# Fitting a minibinder to a putative phage DNA manipulating enzyme

The target is a putative phage DNA manipulating enzyme from the Bacillus subtilis group.

Target sequence: MVDSQNLKNELLTNAKKIPDGTRKPFTGQEINLPWLNKEKYGAFEVKGKVKAKGKVKDISRRVYTMKDIDMNQKTEFGVTNLQLMKNGNAPYAKDGTQINLHHLIQEEPGPMLEIPNSLHTKYSDVIHKLKTDGESFRNDKVLKAQYESFRKRYWKWRAKQFENEN

Starting binder sequence: MPTRAERRARRKRKLDKDIADLHIVFDMHMPAKSAQMARKGYTPAQIKEYVEKAKARFKRQLKGIKEDFDAE

All structures here are predicted, and every verdict on binding is computed from their interfaces rather than measured.

## Along the first helix

Q: Binder H29 hydrogen-bonds to target H102 and touches target L104, I127 and L130. Is H29M likely to make the binder stickier?

A: Yes, it is predicted to be stickier. Methionine gives up the hydrogen bond and rests against target L104 and L130. This greasy patch probably suits a flexible, nonpolar side chain better than a polar ring. The mutant becomes the working design.

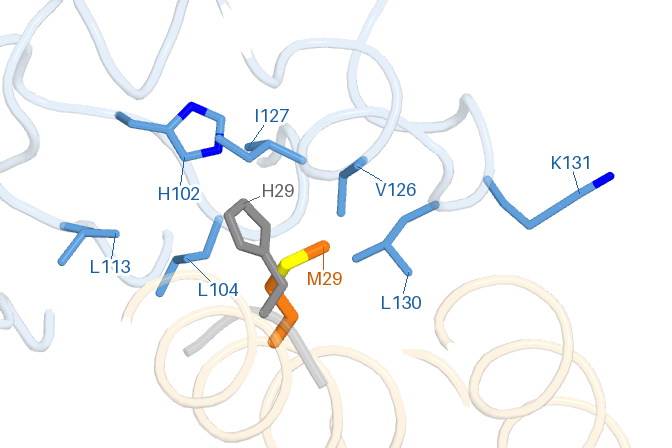
H29M near target H102, L104 and L130, with the old side chain gray, the new one orange and target residues blue. Each close-up shows one of several predicted models, with close polar atoms joined by dashes; some don't hold up in repeat predictions, and the text doesn't count them.

Q: Binder D21 forms a salt bridge with target K40 and a hydrogen bond with target Y41. If we introduce D21Q, should we expect improvement?

A: No, expect no meaningful change. Glutamine keeps the hydrogen bond and meets target L119, perhaps offsetting the lost salt bridge. The working design keeps D21.

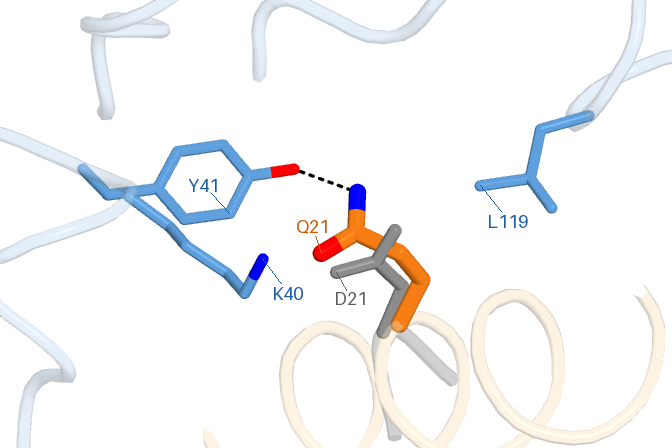
D21Q beside target K40, Y41 and L119.

Q: Binder D18 touches target L119 and hydrogen-bonds to target Y123, while binder R39 pairs with target E107. Will D18L/R39S let the binder engage more strongly?

A: No, far less strongly in the prediction. Leucine contacts target K122 instead, and serine has no lasting partner. Losing both a hydrogen bond and a salt bridge probably hurts, though their shares cannot be separated.

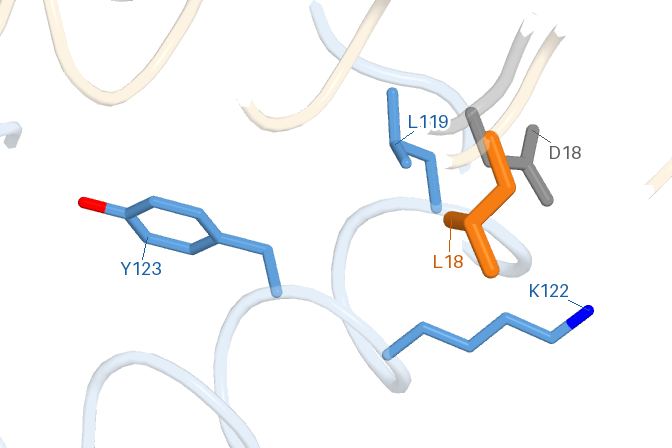
D18L with target L119, K122 and Y123.

## Where both helices meet the target

Q: Binder K17 grazes target K40. On the second helix, binder Q61 touches target V126 and hydrogen-bonds to the backbone of target D125. Is K17L/Q61M a gain or a loss for predicted binding?

A: Seemingly neither; a wash. Leucine stays peripheral, while methionine lies against target V126, K129 and L130. Added nonpolar contact may balance the missing hydrogen bond. Neither replacement is kept.

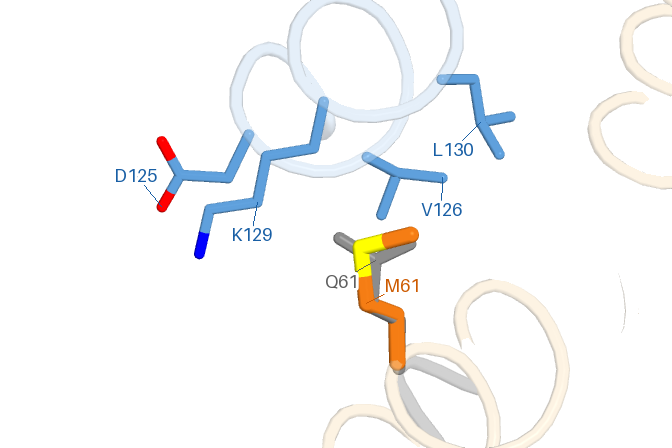
Q61M near target D125, V126, K129 and L130.

Q: Binder K33 brushes target I105 and K131, and binder I65 leans on target Y123. In the model, does K33Y/I65D tighten or loosen the complex?

A: It loosens the modelled complex. The new tyrosine reaches target I105, L130 and T132, but aspartate nearly loses target Y123. Putting a charge where a hydrophobic side chain covers a ring plausibly costs more than the tyrosine adds.

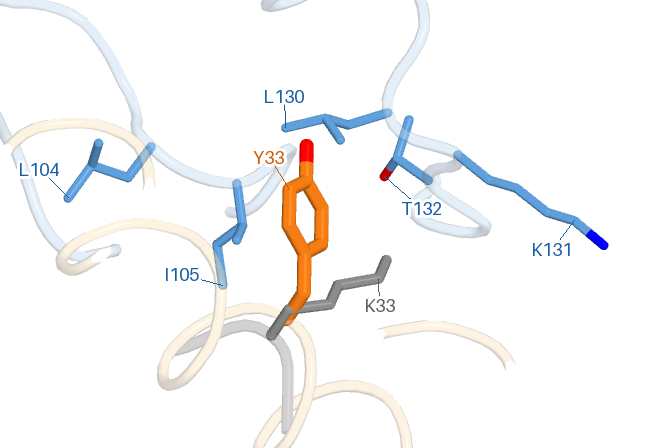
K33Y beside target I105, L130 and T132.

Q: Binder M28 nestles among target W35, Y41, Y64, L104 and L113, while binder Y50 touches target L130. Is the binder predicted to bind better with M28W/Y50E?

A: No, the prediction is far worse. Tryptophan keeps most of those neighbours, trading target L104 for L36, and glutamate makes no stable contact. The rigid ring may fit poorly, the lost tyrosine may matter, or both.

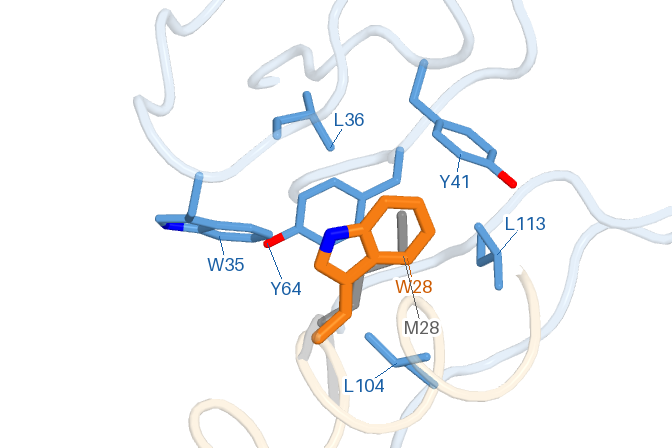
M28W among target W35, L36, Y41, Y64 and L113.

Q: Binder R57 skims target K129, and binder Q61 contacts target V126 and the backbone of target D125. Is R57N/Q61I likely to make the binder stickier?

A: No, it is predicted to be less sticky. Asparagine remains marginal, and isoleucine meets target V126 and K129 without the backbone hydrogen bond. The Q61M mutant tolerates losing that bond, so isoleucine's branched shape or the removal of arginine is a likelier cause.

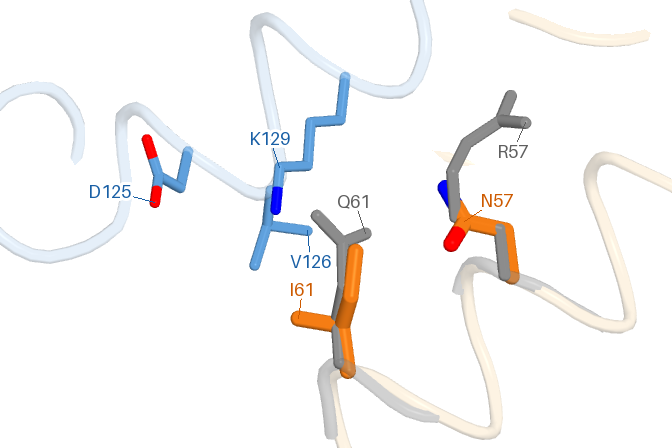
R57N/Q61I near target D125, V126 and K129.

Q: Binder I24, on the first helix, rests against target Y41. If we introduce I24L, should we expect improvement?

A: No, expect much the same result. Leucine retains that contact and adds target N37, suggesting that either isomer covers this surface adequately. I24 stays.

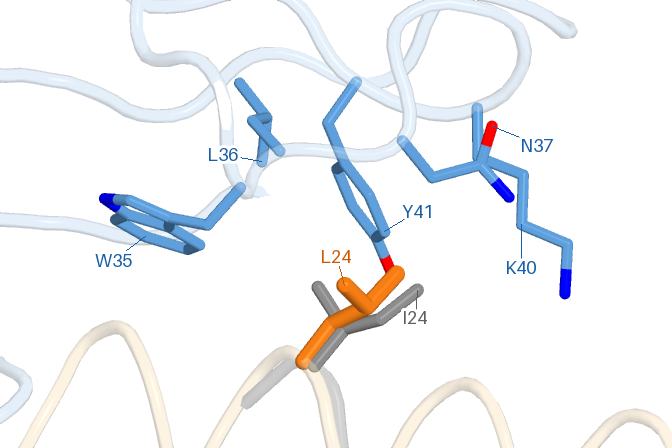
I24L beside target N37 and Y41.

Q: Binder I65, late in the second helix, sits against target Y123. Will I65L let the binder engage more strongly?

A: No, less strongly in the model. Leucine touches the same tyrosine, so the contacts do not explain the decline. Since the I65D mutant also suffers, isoleucine's particular shape may matter.

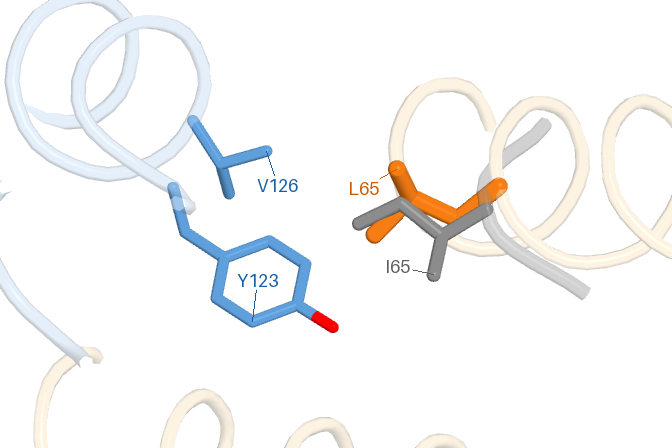
I65L with target Y123 and V126.

Q: Binder K59, also on the second helix, has no persistent target contact. Is K59L a gain or a loss for predicted binding?

A: Seemingly neither. Leucine finds no partner either, as expected for a position away from the interface. The replacement is left out.

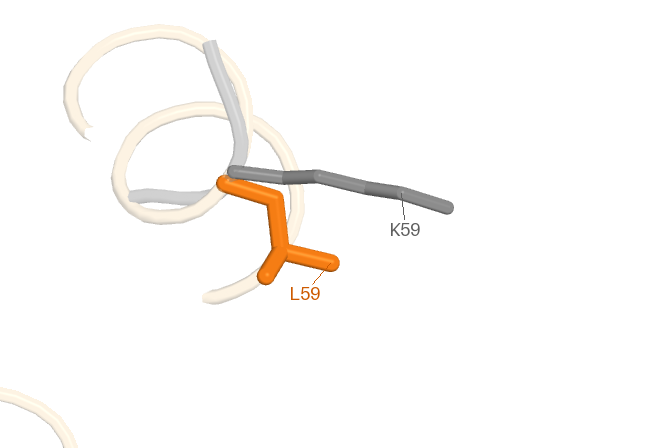
K59L, with no target residue close enough to draw.

## The first helix's contact face and its surroundings

Q: Binder A32 touches target I105, and binder K33 lightly meets target I105 and K131. In the model, does A32R/K33E tighten or loosen the complex?

A: It loosens the modelled complex greatly. Arginine reaches target P111 and hydrogen-bonds to target Y64, but brings its positive charge near target R62. Glutamate contacts target I105, K131 and T132, hydrogen-bonding to the last one's backbone. Repulsion and crowding around the arginine may outweigh these additions.

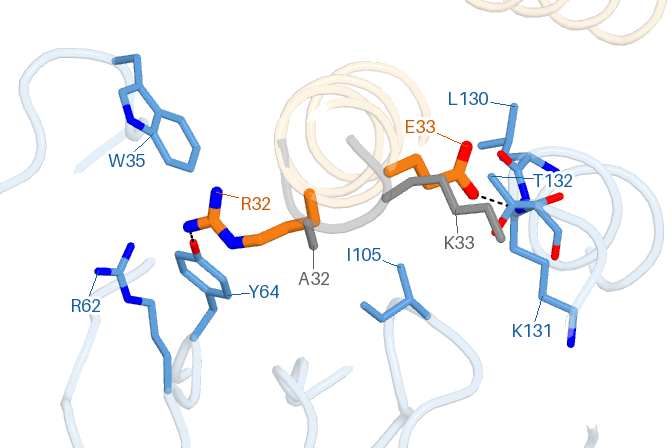
A32R/K33E near target R62, Y64, I105 and T132.

Q: Binder D21 makes polar links to target K40 and Y41. Is the binder predicted to bind better with D21P?

A: No, it is predicted to bind far worse. Proline touches target L119 but loses both links. D21Q suggests the salt bridge is dispensable, so the likelier problems are the lost hydrogen bond and a disturbed helix, since proline lacks the backbone amide hydrogen that helices rely on.

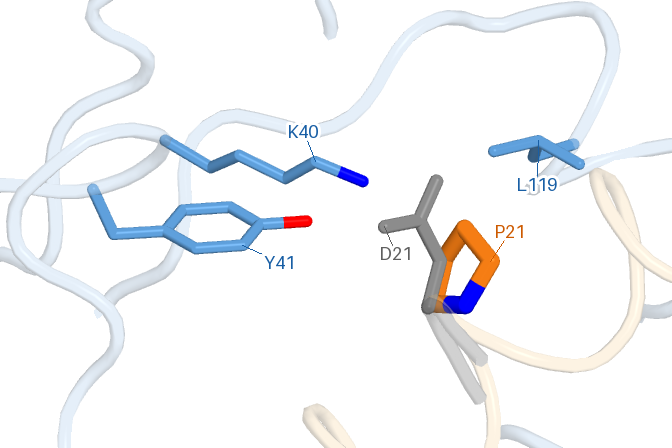
D21P beside target K40, Y41 and L119.

Q: Binder L15 just reaches target Y123, and binder I24 touches target Y41. Is L15V/I24Y likely to make the binder stickier?

A: No, predicted stickiness is about unchanged. Valine has no regular partner, while tyrosine spreads across target L36, N37 and Y41. Position 24 apparently has room for a ring, but the pair brings no net benefit and is set aside.

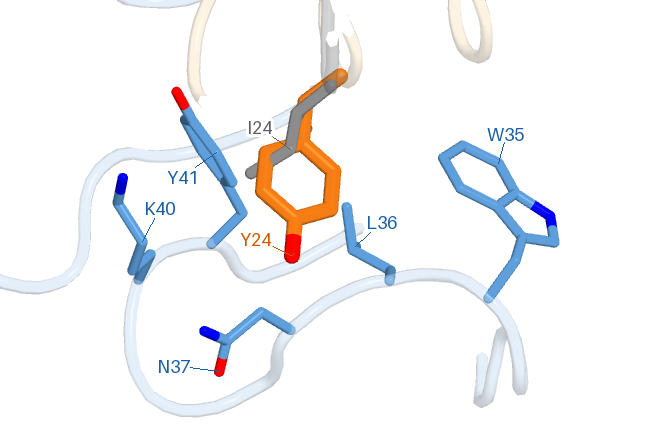
I24Y with target L36, N37 and Y41.

Q: Binder L22 lies against target Y123 and I127. If we introduce L22E, should we expect improvement?

A: No, expect a decline. Glutamate keeps both neighbours, adds target T121 and hydrogen-bonds to the backbone of target K122 and Y123. Those bonds probably fail to repay the cost of stripping water from a charged group at a hydrophobic site.

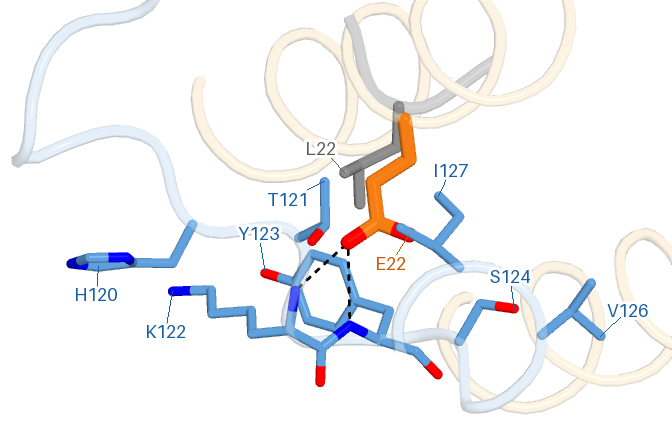
L22E among target T121, K122, Y123 and I127.

Q: Binder A32 touches target I105, and binder Y50 reaches target L130 from the second helix. Will A32L/Y50Q let the binder engage more strongly?

A: No, less strongly by prediction. Leucine meets target L104 and P111, glutamine has no lasting contact, and binder M28 loses target L104. Bulk at position 32 may disturb nearby packing, although removing the tyrosine could also be responsible.

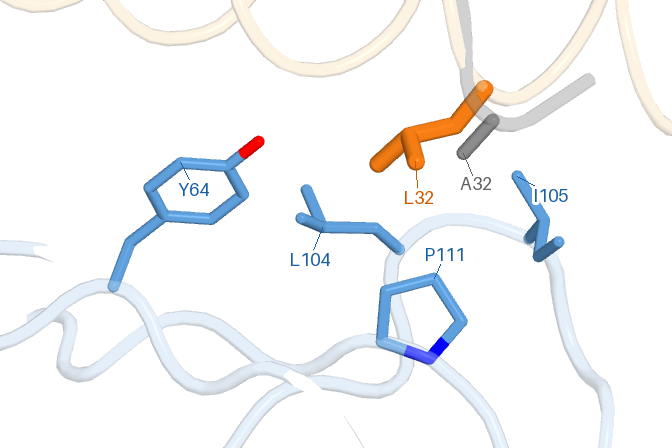
A32L near target L104, I105 and P111.

Q: Neither binder P31, in the first helix, nor binder E52, in the second, holds a consistent target contact in the working design. Is P31A/E52R a gain or a loss for predicted binding?

A: Seemingly a gain. The new alanine settles against target W35, and binder A32 picks up target P111, while arginine stays off the interface. Removing proline plausibly lets the helix sit better, though neither replacement is tested alone. Both join H29M in the working design.

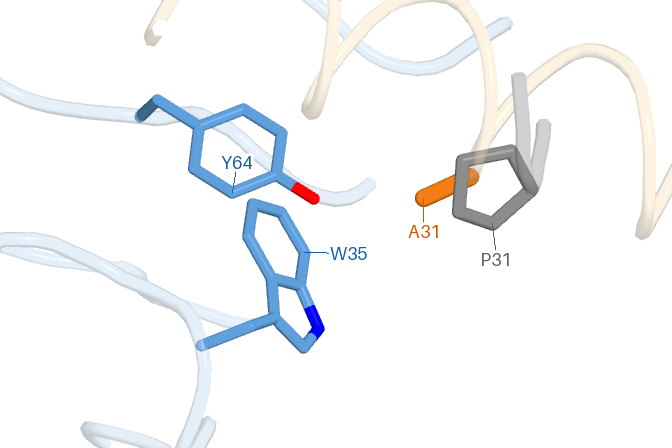
P31A beside target W35 and Y64.

Q: Binder M29 now touches target I127 and L130, and binder A32 touches target I105 and P111. In the model, does M29L/A32L tighten or loosen the complex?

A: It loosens the modelled complex considerably. Binder L29 meets target L104, L130 and K131 but loses I127, while binder L32 meets target Y64, L104 and P111. Crowding at position 32 would fit every mutant that enlarges it, but losing methionine's flexibility may contribute.

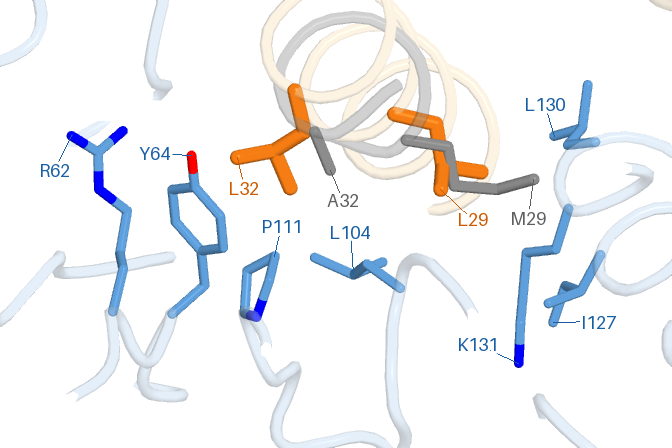
M29L/A32L among target Y64, L104, P111 and L130.

Q: Binder L15 grazes target Y123, and binder I24 now contacts target N37 and Y41. Is the binder predicted to bind better with L15R/I24V?

A: No, the prediction is worse. Arginine remains at the fringe, and valine keeps target Y41 but loses N37. With leucine and tyrosine tolerated here, valine may simply be too short, though an effect of the arginine cannot be excluded.

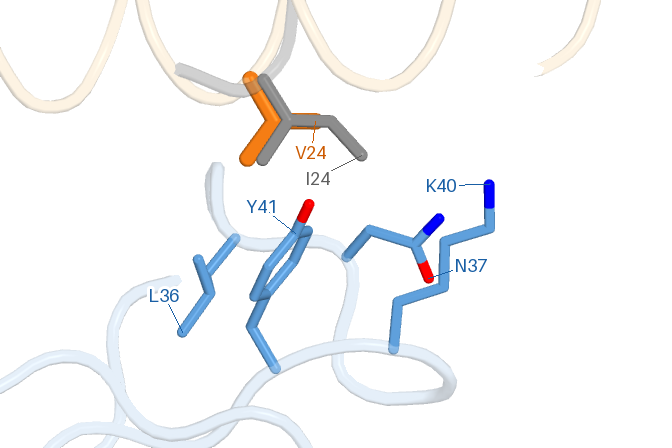
I24V near target N37, K40 and Y41.

## What this target wants from a binder

The best design in the series carries H29M/P31A/E52R. It ranks far above the start in predicted binding, and its interface is modelled with confidence.

Final binder sequence: MPTRAERRARRKRKLDKDIADLHIVFDMMMAAKSAQMARKGYTPAQIKEYVRKAKARFKRQLKGIKEDFDAE

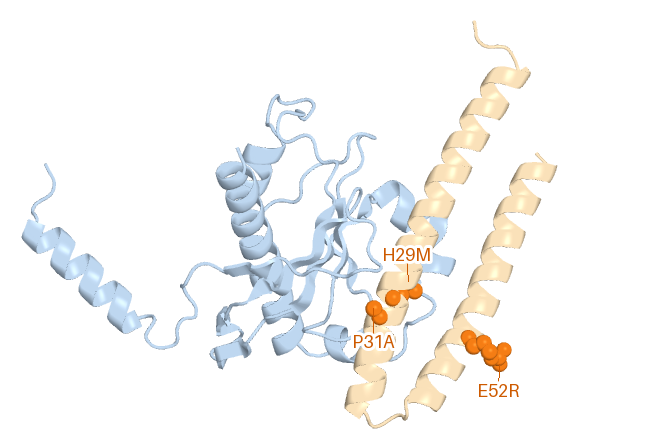
The final complex, with the target pale blue, the binder pale orange and side chains that differ from the start as orange spheres.

The predictions favor a hydrophobic face along the binder's first helix. L22 covers target Y123 and I127, M28 sits among target W35, Y41 and Y64, and M29 lies against target I127 and L130. Binder position 24 accepts isoleucine, leucine or tyrosine, while small, helix-friendly alanines appear to suit positions 31 and 32. From the second helix, Y50 covers target L130 and I65 covers target Y123, where even leucine does less well than isoleucine.

Polar contacts flank this face in the favored design: binder D18 with target Y123, binder D21 with target K40, and binder Q36 and R39 with target E107. Glutamine serves about as well as aspartate at position 21.

The predictions argue against proline at binder position 21, a negative charge at 22 and histidine at 29. Less certainly, because the evidence comes from paired replacements, they discourage proline at 31, extra bulk at 28 or 32, shortening I24, replacing Y50 with a polar, nonaromatic residue, and giving up D18 and R39 together. Throughout, they appear to reward matching shape and chemistry more than simply adding contacts.